Substitutions in a minibinder against an Arm DNA-binding domain-containing protein

The target was an Arm DNA-binding domain-containing protein from Flavobacteriales.

Target sequence: MLESSFGLTFFLKVPRKKSNLRYIYLRITVDGIPKETSTKRKWDITRWDQKAERAIGTKEDSKIINFFLTAIETKVNQYRNDLLYAEHSITSQKIIDFIMGRLVPKVKVLEEFLNHNNELRALVDVGEYAIGTHECKFR

Starting binder sequence: HDDDDDDDAAVDAAMAVAIALQNGEKLTQRQRNNVEKSRPIARFLSLYEKAKGNPRLQQRLIQMLIDFLF

Co-folded model of the target and the binder:
């Protein structure tokens, strides 16, 4: 039985036109089978540390992109653990498909969540009400 | 691109707020200006400030913001 292997790499993809500003890509390799996807974010290669697989520096933009990349890595590891726990097969395609669905911008979802939680906002205004009561969440 | 570029700017503003609040840091003037450009983030901060005095609710709000960013 062959041992399972797993690799996760962030890198800046070489653009067709010469440019320091490059798309950040995620590569997932499982059992020697690589799959890649764009994170849809660009970064300056002169401010990138490929050994660390992270942006260089402590400026706000570096902090934001590194927070974003770390969040992706965490989600991948969580999903991978979920598959292991459920005794499902782990493939690079499954992990890439999972991440592709989560790279959709979530700000519109946040607005809908906050609009839906106007009732929770009213509860905050009246007093300290515990979020997470046993009330049915299906509406 | 459709609305992706506008969404990225709003997502970046939200990430900056999340990082600052997790670290107990004050928002910079630039961060405040970016927040005013994004209605959902401004609404989130309003809720966060109204929850002053309820640290458990404030921490839950920060976690909700982070969970919705990605």
């Amino acid at each position: 039985m062959l041992e399972s292997s797993f690799g996760l790499t962030f890198f800046l993809k070489v653009p067709r036109k010469k440019s320091n500003l490059r798309y950040i890509y995620l590569r997932i390799t499982v059992d020697g089978i690589p799959k890649e996807t764009s994170t849809k974010r660009k970064w300056d290669i002169t401010r990138w540390d490929q050994k660390a697989e992270r942006a260089i520096g402590t400026k706000e933009d570096s902090k934001i992109i590194n927070f974003f990349l770390t969040a992706i890595e965490t989600k991948v590891n969580q999903y991978r653990n979920d598959l292991l726990y459920a005794e499902h097969s782990i493939t690079s395609q499954k992990i890439i498909d999972f991440i592709m669905g989560r790279l959709v911008p979530k700000v519109k979802v946040l607005e809908e969540f906050l609009n839906h939680n106007n009732e929770l906002r009213a509860l905050v205004d009246v007093g300290e009400y515990a979020i997470g009561t046993h009330e049915c969440k299906f509406r | 691109h459709d609305d992706d570029d506008d969404d990225d700017a709003a997502v970046d503003a939200a990430m900056a707020v999340a990082i600052a609040l997790q670290n107990g840091e004050k928002l910079t003037q630039r961060q405040r200006n970016n927040v005013e450009k994004s209605r959902p983030i401004a609404r989130f901060l309003s809720l966060y400030e109204k929850a002053k005095g309820n640290p458990r609710l404030q921490q839950r709000l920060i976690q909700m913001l982070i969970d919705f960013l990605f």

All structures and outcomes here were computed, so ranks reflect predicted interface quality, not measured affinity.

Trial 1. The substitution I41→L, in binder helix 3, ranked higher than the starting design. Isoleucine had only grazed target L110, and leucine made no consistent contact with the target, so the contacts did not explain the gain. Leucine generally suits a helix better than β-branched isoleucine and may have steadied the binder itself. This variant became the working design.

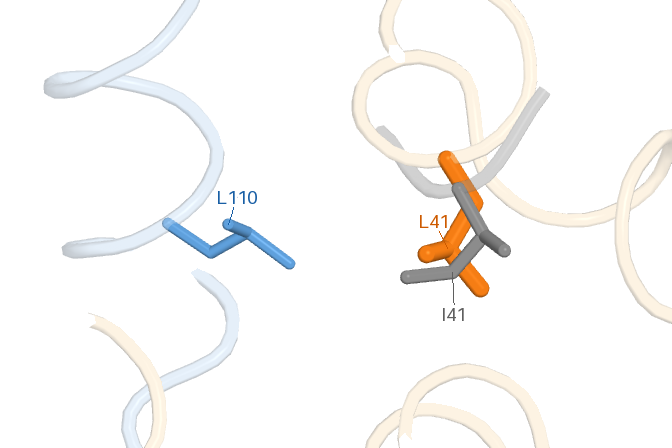
I41→L beside target L110, with the old side chain in gray, the new one in orange and target residues in blue, as in all the close-ups. Throughout, dashed lines are the polar contacts of just the one model drawn; the discussion ignores those that don't recur across predictions.

Trial 2. Together, P40→I in helix 3 and R60→Q in helix 4 ranked lower than the working design and were dropped. Isoleucine kept proline's contacts with target L110 and E111 and added V107 and L114. Glutamine lost arginine's faint contact with target L123, while binder L57 parted from target V124. Wider contact at one position had not made a better design, though neither substitution could be blamed alone.

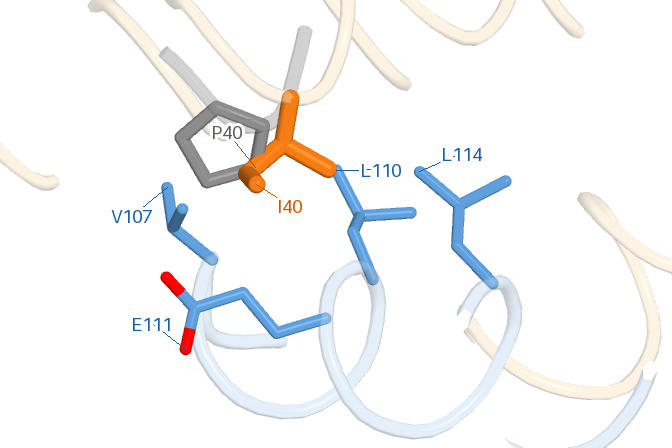
P40→I with target V107, L110, E111 and L114.

Trial 3. With D12→A in helix 1, the design ranked far lower, and D12 was retained. The aspartate had formed a salt bridge with target R41 and rested against target I64. With alanine, the binder could not be placed reliably on the target. A methyl group cannot pair with arginine, which suggested that this charge pair helped to position the helix.

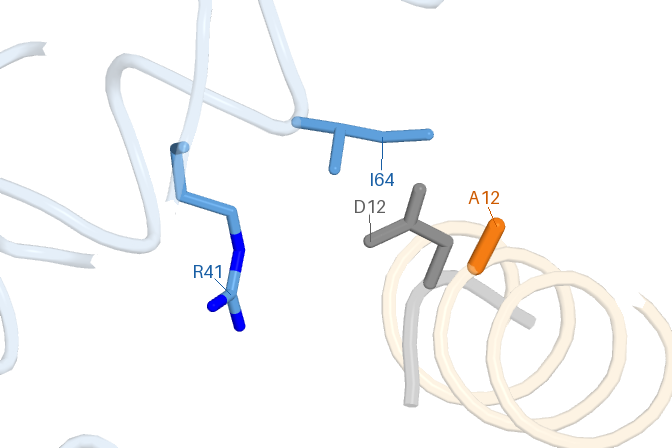
D12→A with target R41 and I64.

Trial 4. F70→D, at the binder's C-terminus, ranked far lower and was discarded. The phenylalanine had lain against target F67, F68, A71 and K75, a largely nonpolar patch of helix. The aspartate variant had no dependable binding mode. Replacing a broad ring with a small charged group probably sacrificed that packing, and the nearby lysine did not make up for it.

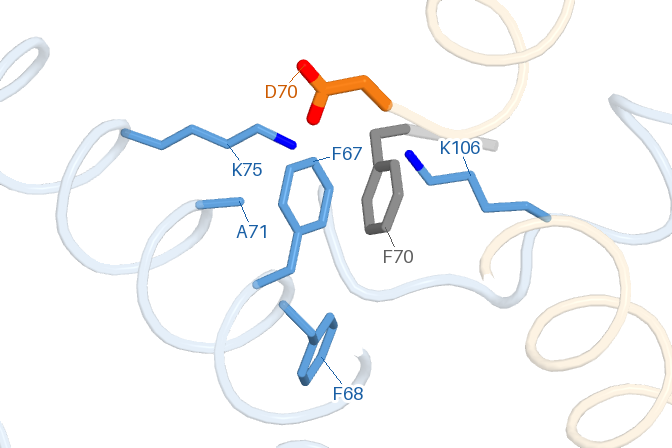
F70→D with target F67, F68, A71, K75 and K106.

Trial 5. The pair A10→Q in helix 1 and R39→K in helix 3 ranked level with the working design and was not kept. Alanine had touched target V107, whereas glutamine met L110, and lysine lost arginine's marginal contact with target E111. Binder P40 gained contact with target L114 and a backbone hydrogen bond to N117, and binder F68 reached target E112, all without net benefit.

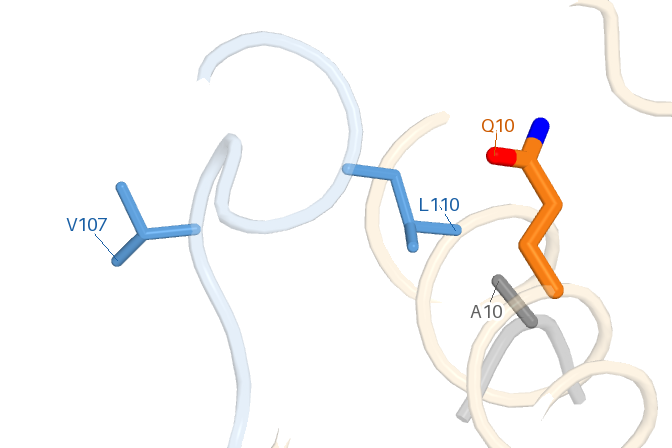
A10→Q with target V107 and L110.

Trial 6. D8→E and M15→I, both in helix 1, ranked higher and entered the working design. Aspartate had only skirted target R41 and P105, while the longer glutamate lay against R41 and formed a salt bridge. Isoleucine covered the same hydrophobic target residues as methionine, I64, F67 and F68, although binder I19 lost contact with I64. Either the new charge pair or the less flexible side chain at 15 could have helped, and the trial did not separate them.

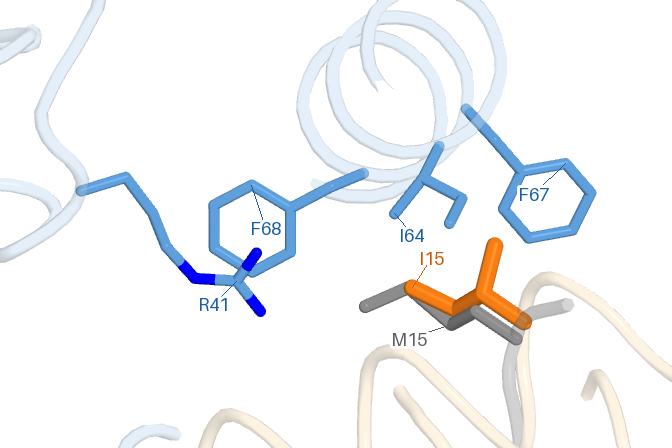
M15→I with target R41, I64, F67 and F68.

Trial 7. F68→M in binder helix 4 left the rank essentially unchanged, and the phenylalanine stayed. Its ring had spanned target V109, L110 and F113, whereas methionine touched only F113. Binder R43 also lost contact with target L114. A flexible nonpolar chain apparently sufficed here, despite covering less of the target.

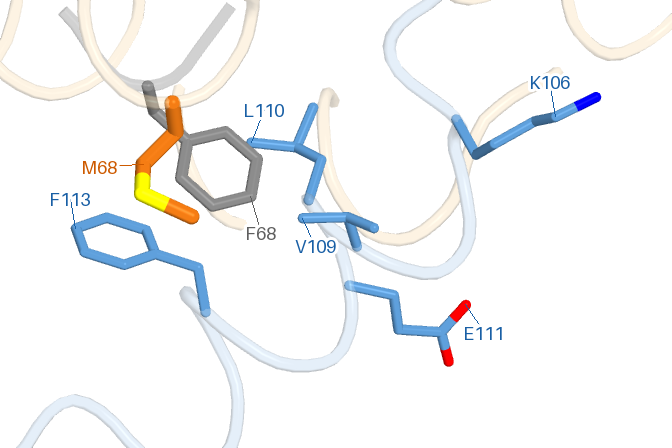
F68→M with target K106, V109, L110, E111 and F113.

Trial 8. After L57→M in helix 4, the design ranked about the same, so leucine remained. Both side chains rested on target L123. They are similar in size and both hydrophobic, which probably made them interchangeable against this helical leucine.

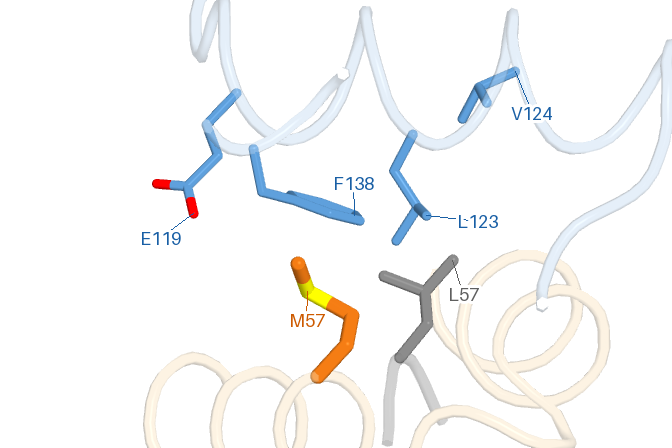
L57→M with target E119, L123, V124 and F138.

Trial 9. E8→Y in helix 1 ranked alongside the working design and was not adopted. Tyrosine kept glutamate's contact with target R41 but gave up the salt bridge, and binder R43 traded target L114 for N117. Aromatic rings can lie favorably against arginine, which may have compensated. The salt bridge at position 8 therefore seemed dispensable.

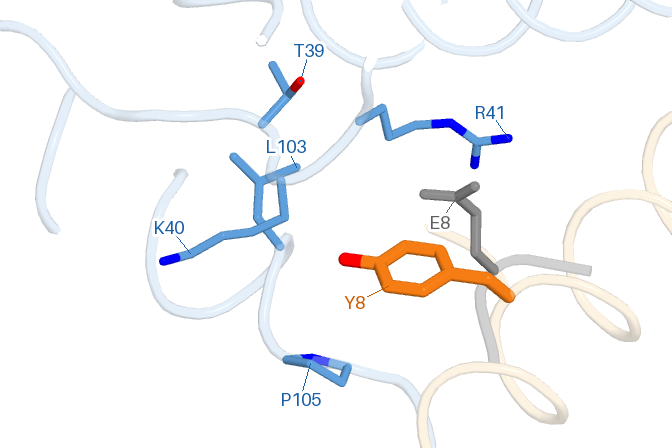
E8→Y with target T39, K40, R41, L103 and P105.

Trial 10. L41→E combined with R43→F, both in helix 3, ranked far lower, and neither was carried forward. Leucine had made no regular target contact, and arginine had leaned on target L114. No reliable complex was predicted for the variant. A charge at 41 might have disturbed the binder's own packing, or a rigid ring at 43 might have fitted poorly, but the cause was unresolved.

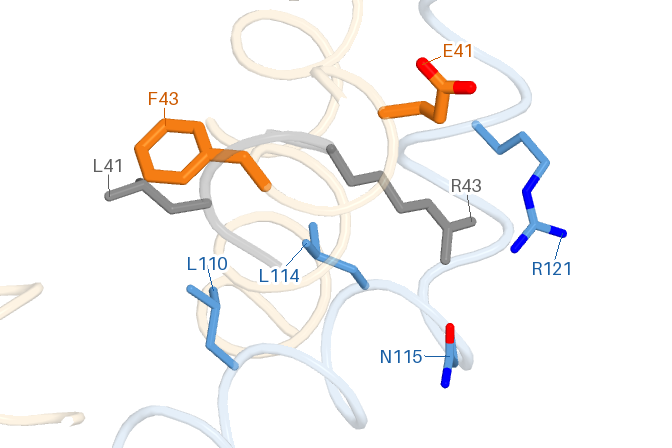
L41→E and R43→F laid onto the earlier design's pose, with target L110, L114, N115 and R121.

Trial 11. The substitution I15→N in helix 1 ranked far lower, and isoleucine was kept. It had nestled among target I64, F67 and F68, whereas the asparagine variant could not be docked with confidence. Asparagine is close to isoleucine in size, but its amide needs hydrogen-bond partners that these hydrocarbon side chains cannot supply, a likely reason for the fall.

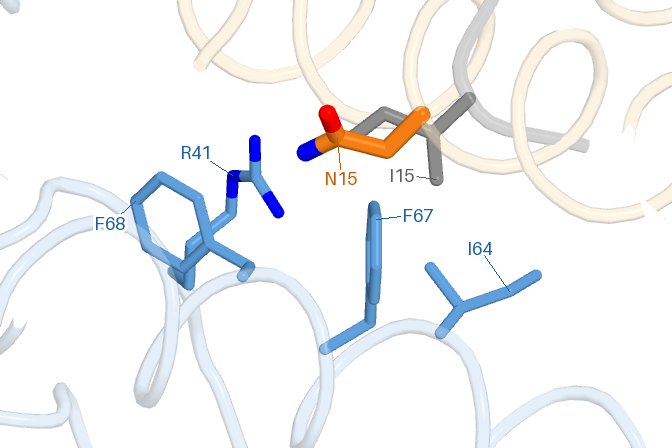
I15→N with target R41, I64, F67 and F68.

Trial 12. R30→K in helix 2 made no real difference to the rank and was set aside. Arginine had formed a salt bridge with target E60, which lysine only brushed, and binder L47 gained contact with target N117. Lysine preserved the positive charge, so close pairing with E60 appeared to matter little.

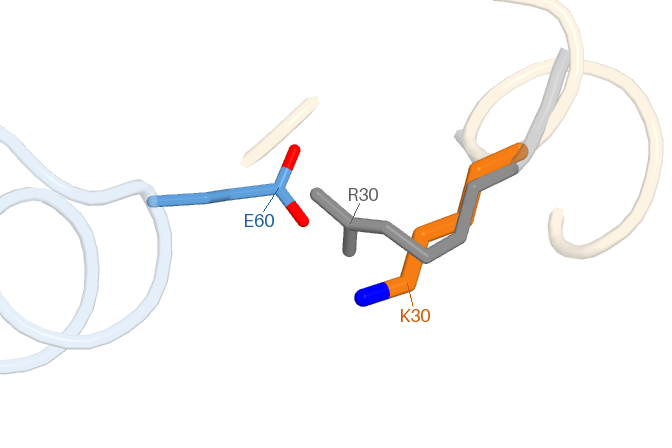
R30→K with target E60.

Trial 13. Q22→V in helix 1 ranked lower, leaving the working design as it was. Glutamine had just reached target F67, while valine made no lasting target contact, and binder F70 lost its contact with target K75. Valine is shorter and less favorable in a helix, so it may have unsettled the nearby packing around F70.

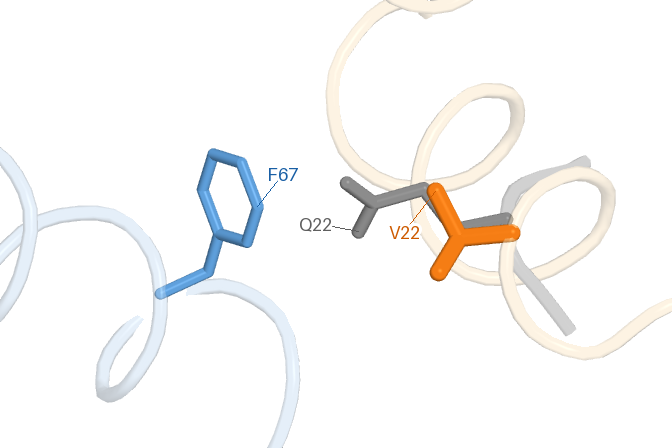
Q22→V with target F67.

Trial 14. The combination of I15→V in helix 1 and L61→A in helix 4 ranked lower and was not retained. Valine still met target I64 and F67 but no longer reached F68, while alanine, like leucine, touched target L120. Elsewhere, binder D7 gained target V107, binder P40 exchanged target L110 for F113, and binder R43 exchanged target L114 for N117. Both substitutions removed hydrophobic bulk, and either could have caused the decline.

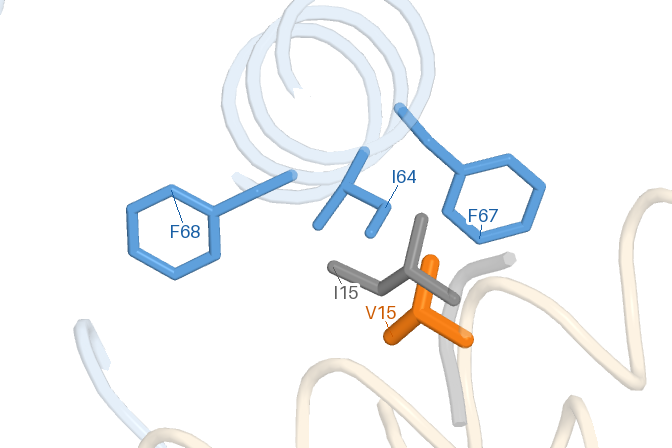
I15→V with target I64, F67 and F68.

Trial 15. With A18→I in helix 1, the design ranked higher and became the working design. Alanine had made no persistent target contact, but isoleucine reached target F67, joining binder I15, I19 and F70 around that ring. Binder D7 also gained contact with target V107, and binder L61 with target V124. Fuller burial of F67 was the most direct explanation for the gain.

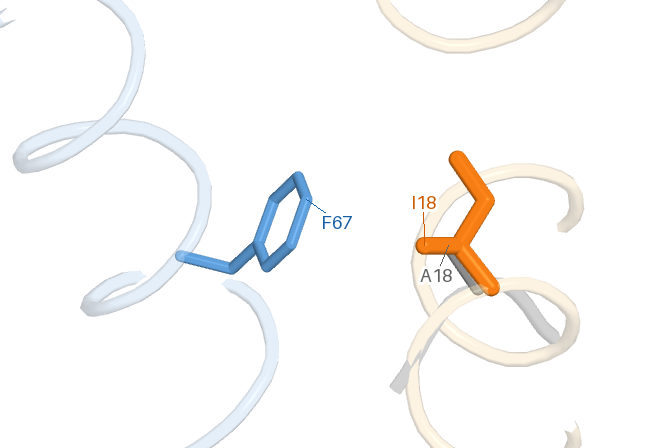
A18→I with target F67.

Trial 16. F68→I in binder helix 4 ranked neither higher nor lower to any clear degree and was not kept. Phenylalanine had contacted target V109, L110, E112 and F113, of which isoleucine retained L110 and F113. Binder R43 lost target L114, and binder L61 lost target V124. As with methionine, a nonpolar side chain reaching F113 seemed to be enough.

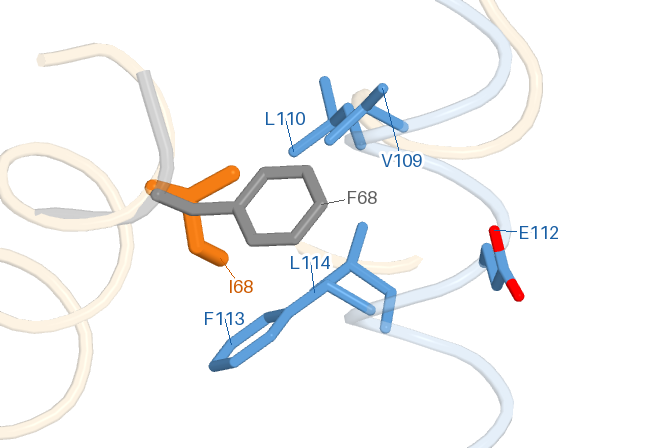
F68→I with target V109, L110, E112, F113 and L114.

Trial 17. A51→F in helix 3 produced a comparable rank, and alanine stayed. It had been only lightly in touch with target V124. The ring settled against target L123, but binder L61 lost contact with V124. The added hydrophobic bulk may have merely traded one contact for another.

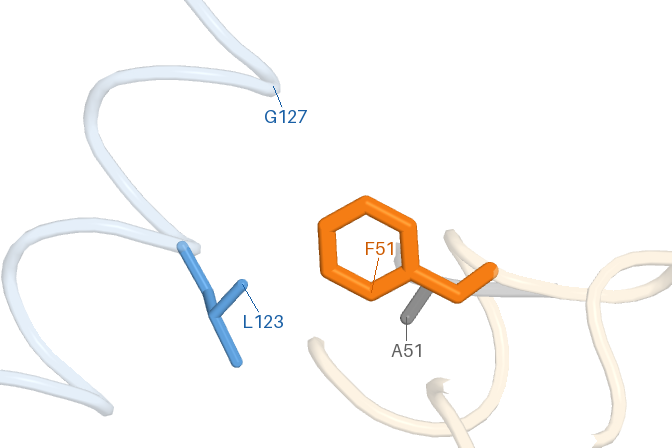
A51→F with target L123 and G127.

Trial 18. E8→Y in helix 1, now in a design carrying I18, again ranked about level, so glutamate remained. In place of the salt bridge to target R41, tyrosine lay against target R41 and F68 and hydrogen-bonded to the backbone of target T39. The binder shifted: its P40 gained target F113 and a backbone hydrogen bond to N117, and its R43 hydrogen-bonded to target N118. Meanwhile binder D7 lost target P105 and binder R43 lost target L114, so gains and losses may have cancelled.

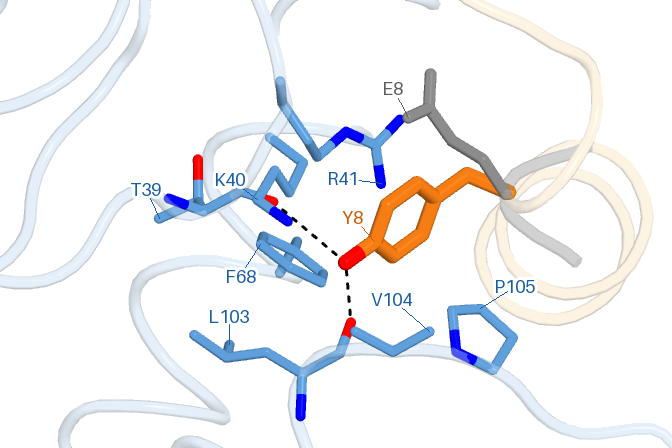
E8→Y with target T39, K40, R41, F68, L103, V104 and P105.

Trial 19. I15→D in helix 1 ranked far lower and was discarded. Isoleucine had filled the space against target I64, F67 and F68, and with aspartate the predicted placement became unreliable. Burying a charge among nonpolar groups is costly, and the result agreed with the asparagine trial in pointing to a hydrophobic requirement.

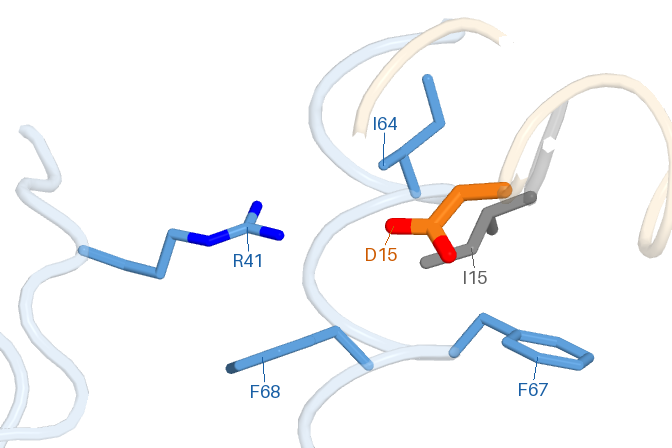
I15→D laid onto the earlier design's pose, with target R41, I64, F67 and F68.

The best design overall came from trial 15 and carried D8→E, M15→I, A18→I and I41→L. It ranked far higher than the starting design, and its interface was predicted with confidence.

Final binder sequence: HDDDDDDEAAVDAAIAVIIALQNGEKLTQRQRNNVEKSRPLARFLSLYEKAKGNPRLQQRLIQMLIDFLF

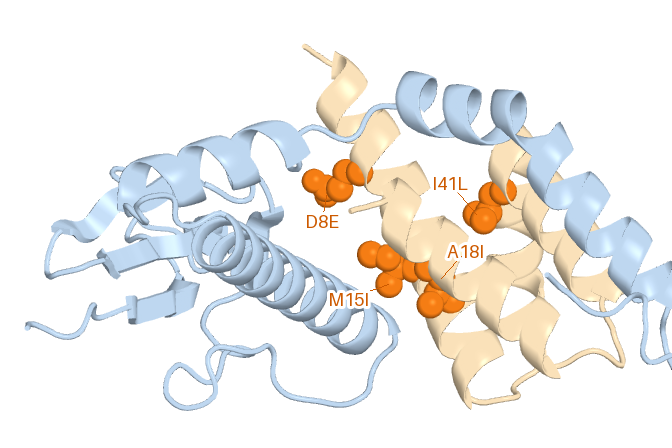
The whole final complex, with the target in pale blue, the binder in pale orange and the side chains that differ from the start as orange spheres.

Above all, the predictions favored hydrophobic coverage of the target helix bearing I64, F67 and F68. Isoleucines at binder positions 15 and 18 and phenylalanine at 70 supplied it, supported by I19 and I66. Beside this patch, target R41 was best met by an aspartate at binder position 12, while position 8 accepted glutamate or tyrosine. Position 30, facing target E60, accepted arginine or lysine.

A second, mostly nonpolar target surface, including L110, F113, L114, L120, L123 and V124, was covered by binder P40, F44, L47, L57, L61, M64, L65 and F68. It tolerated conservative hydrophobic exchanges at binder positions 57 and 68, though none improved the rank. Leucine was favored at binder position 41 despite making no regular contact.

The predictions argued against polar or charged side chains at binder position 15, aspartate at 70, alanine at 12 and valine at 22. The pairs P40→I with R60→Q, L41→E with R43→F, and I15→V with L61→A were also disfavored, although their individual effects remained unknown.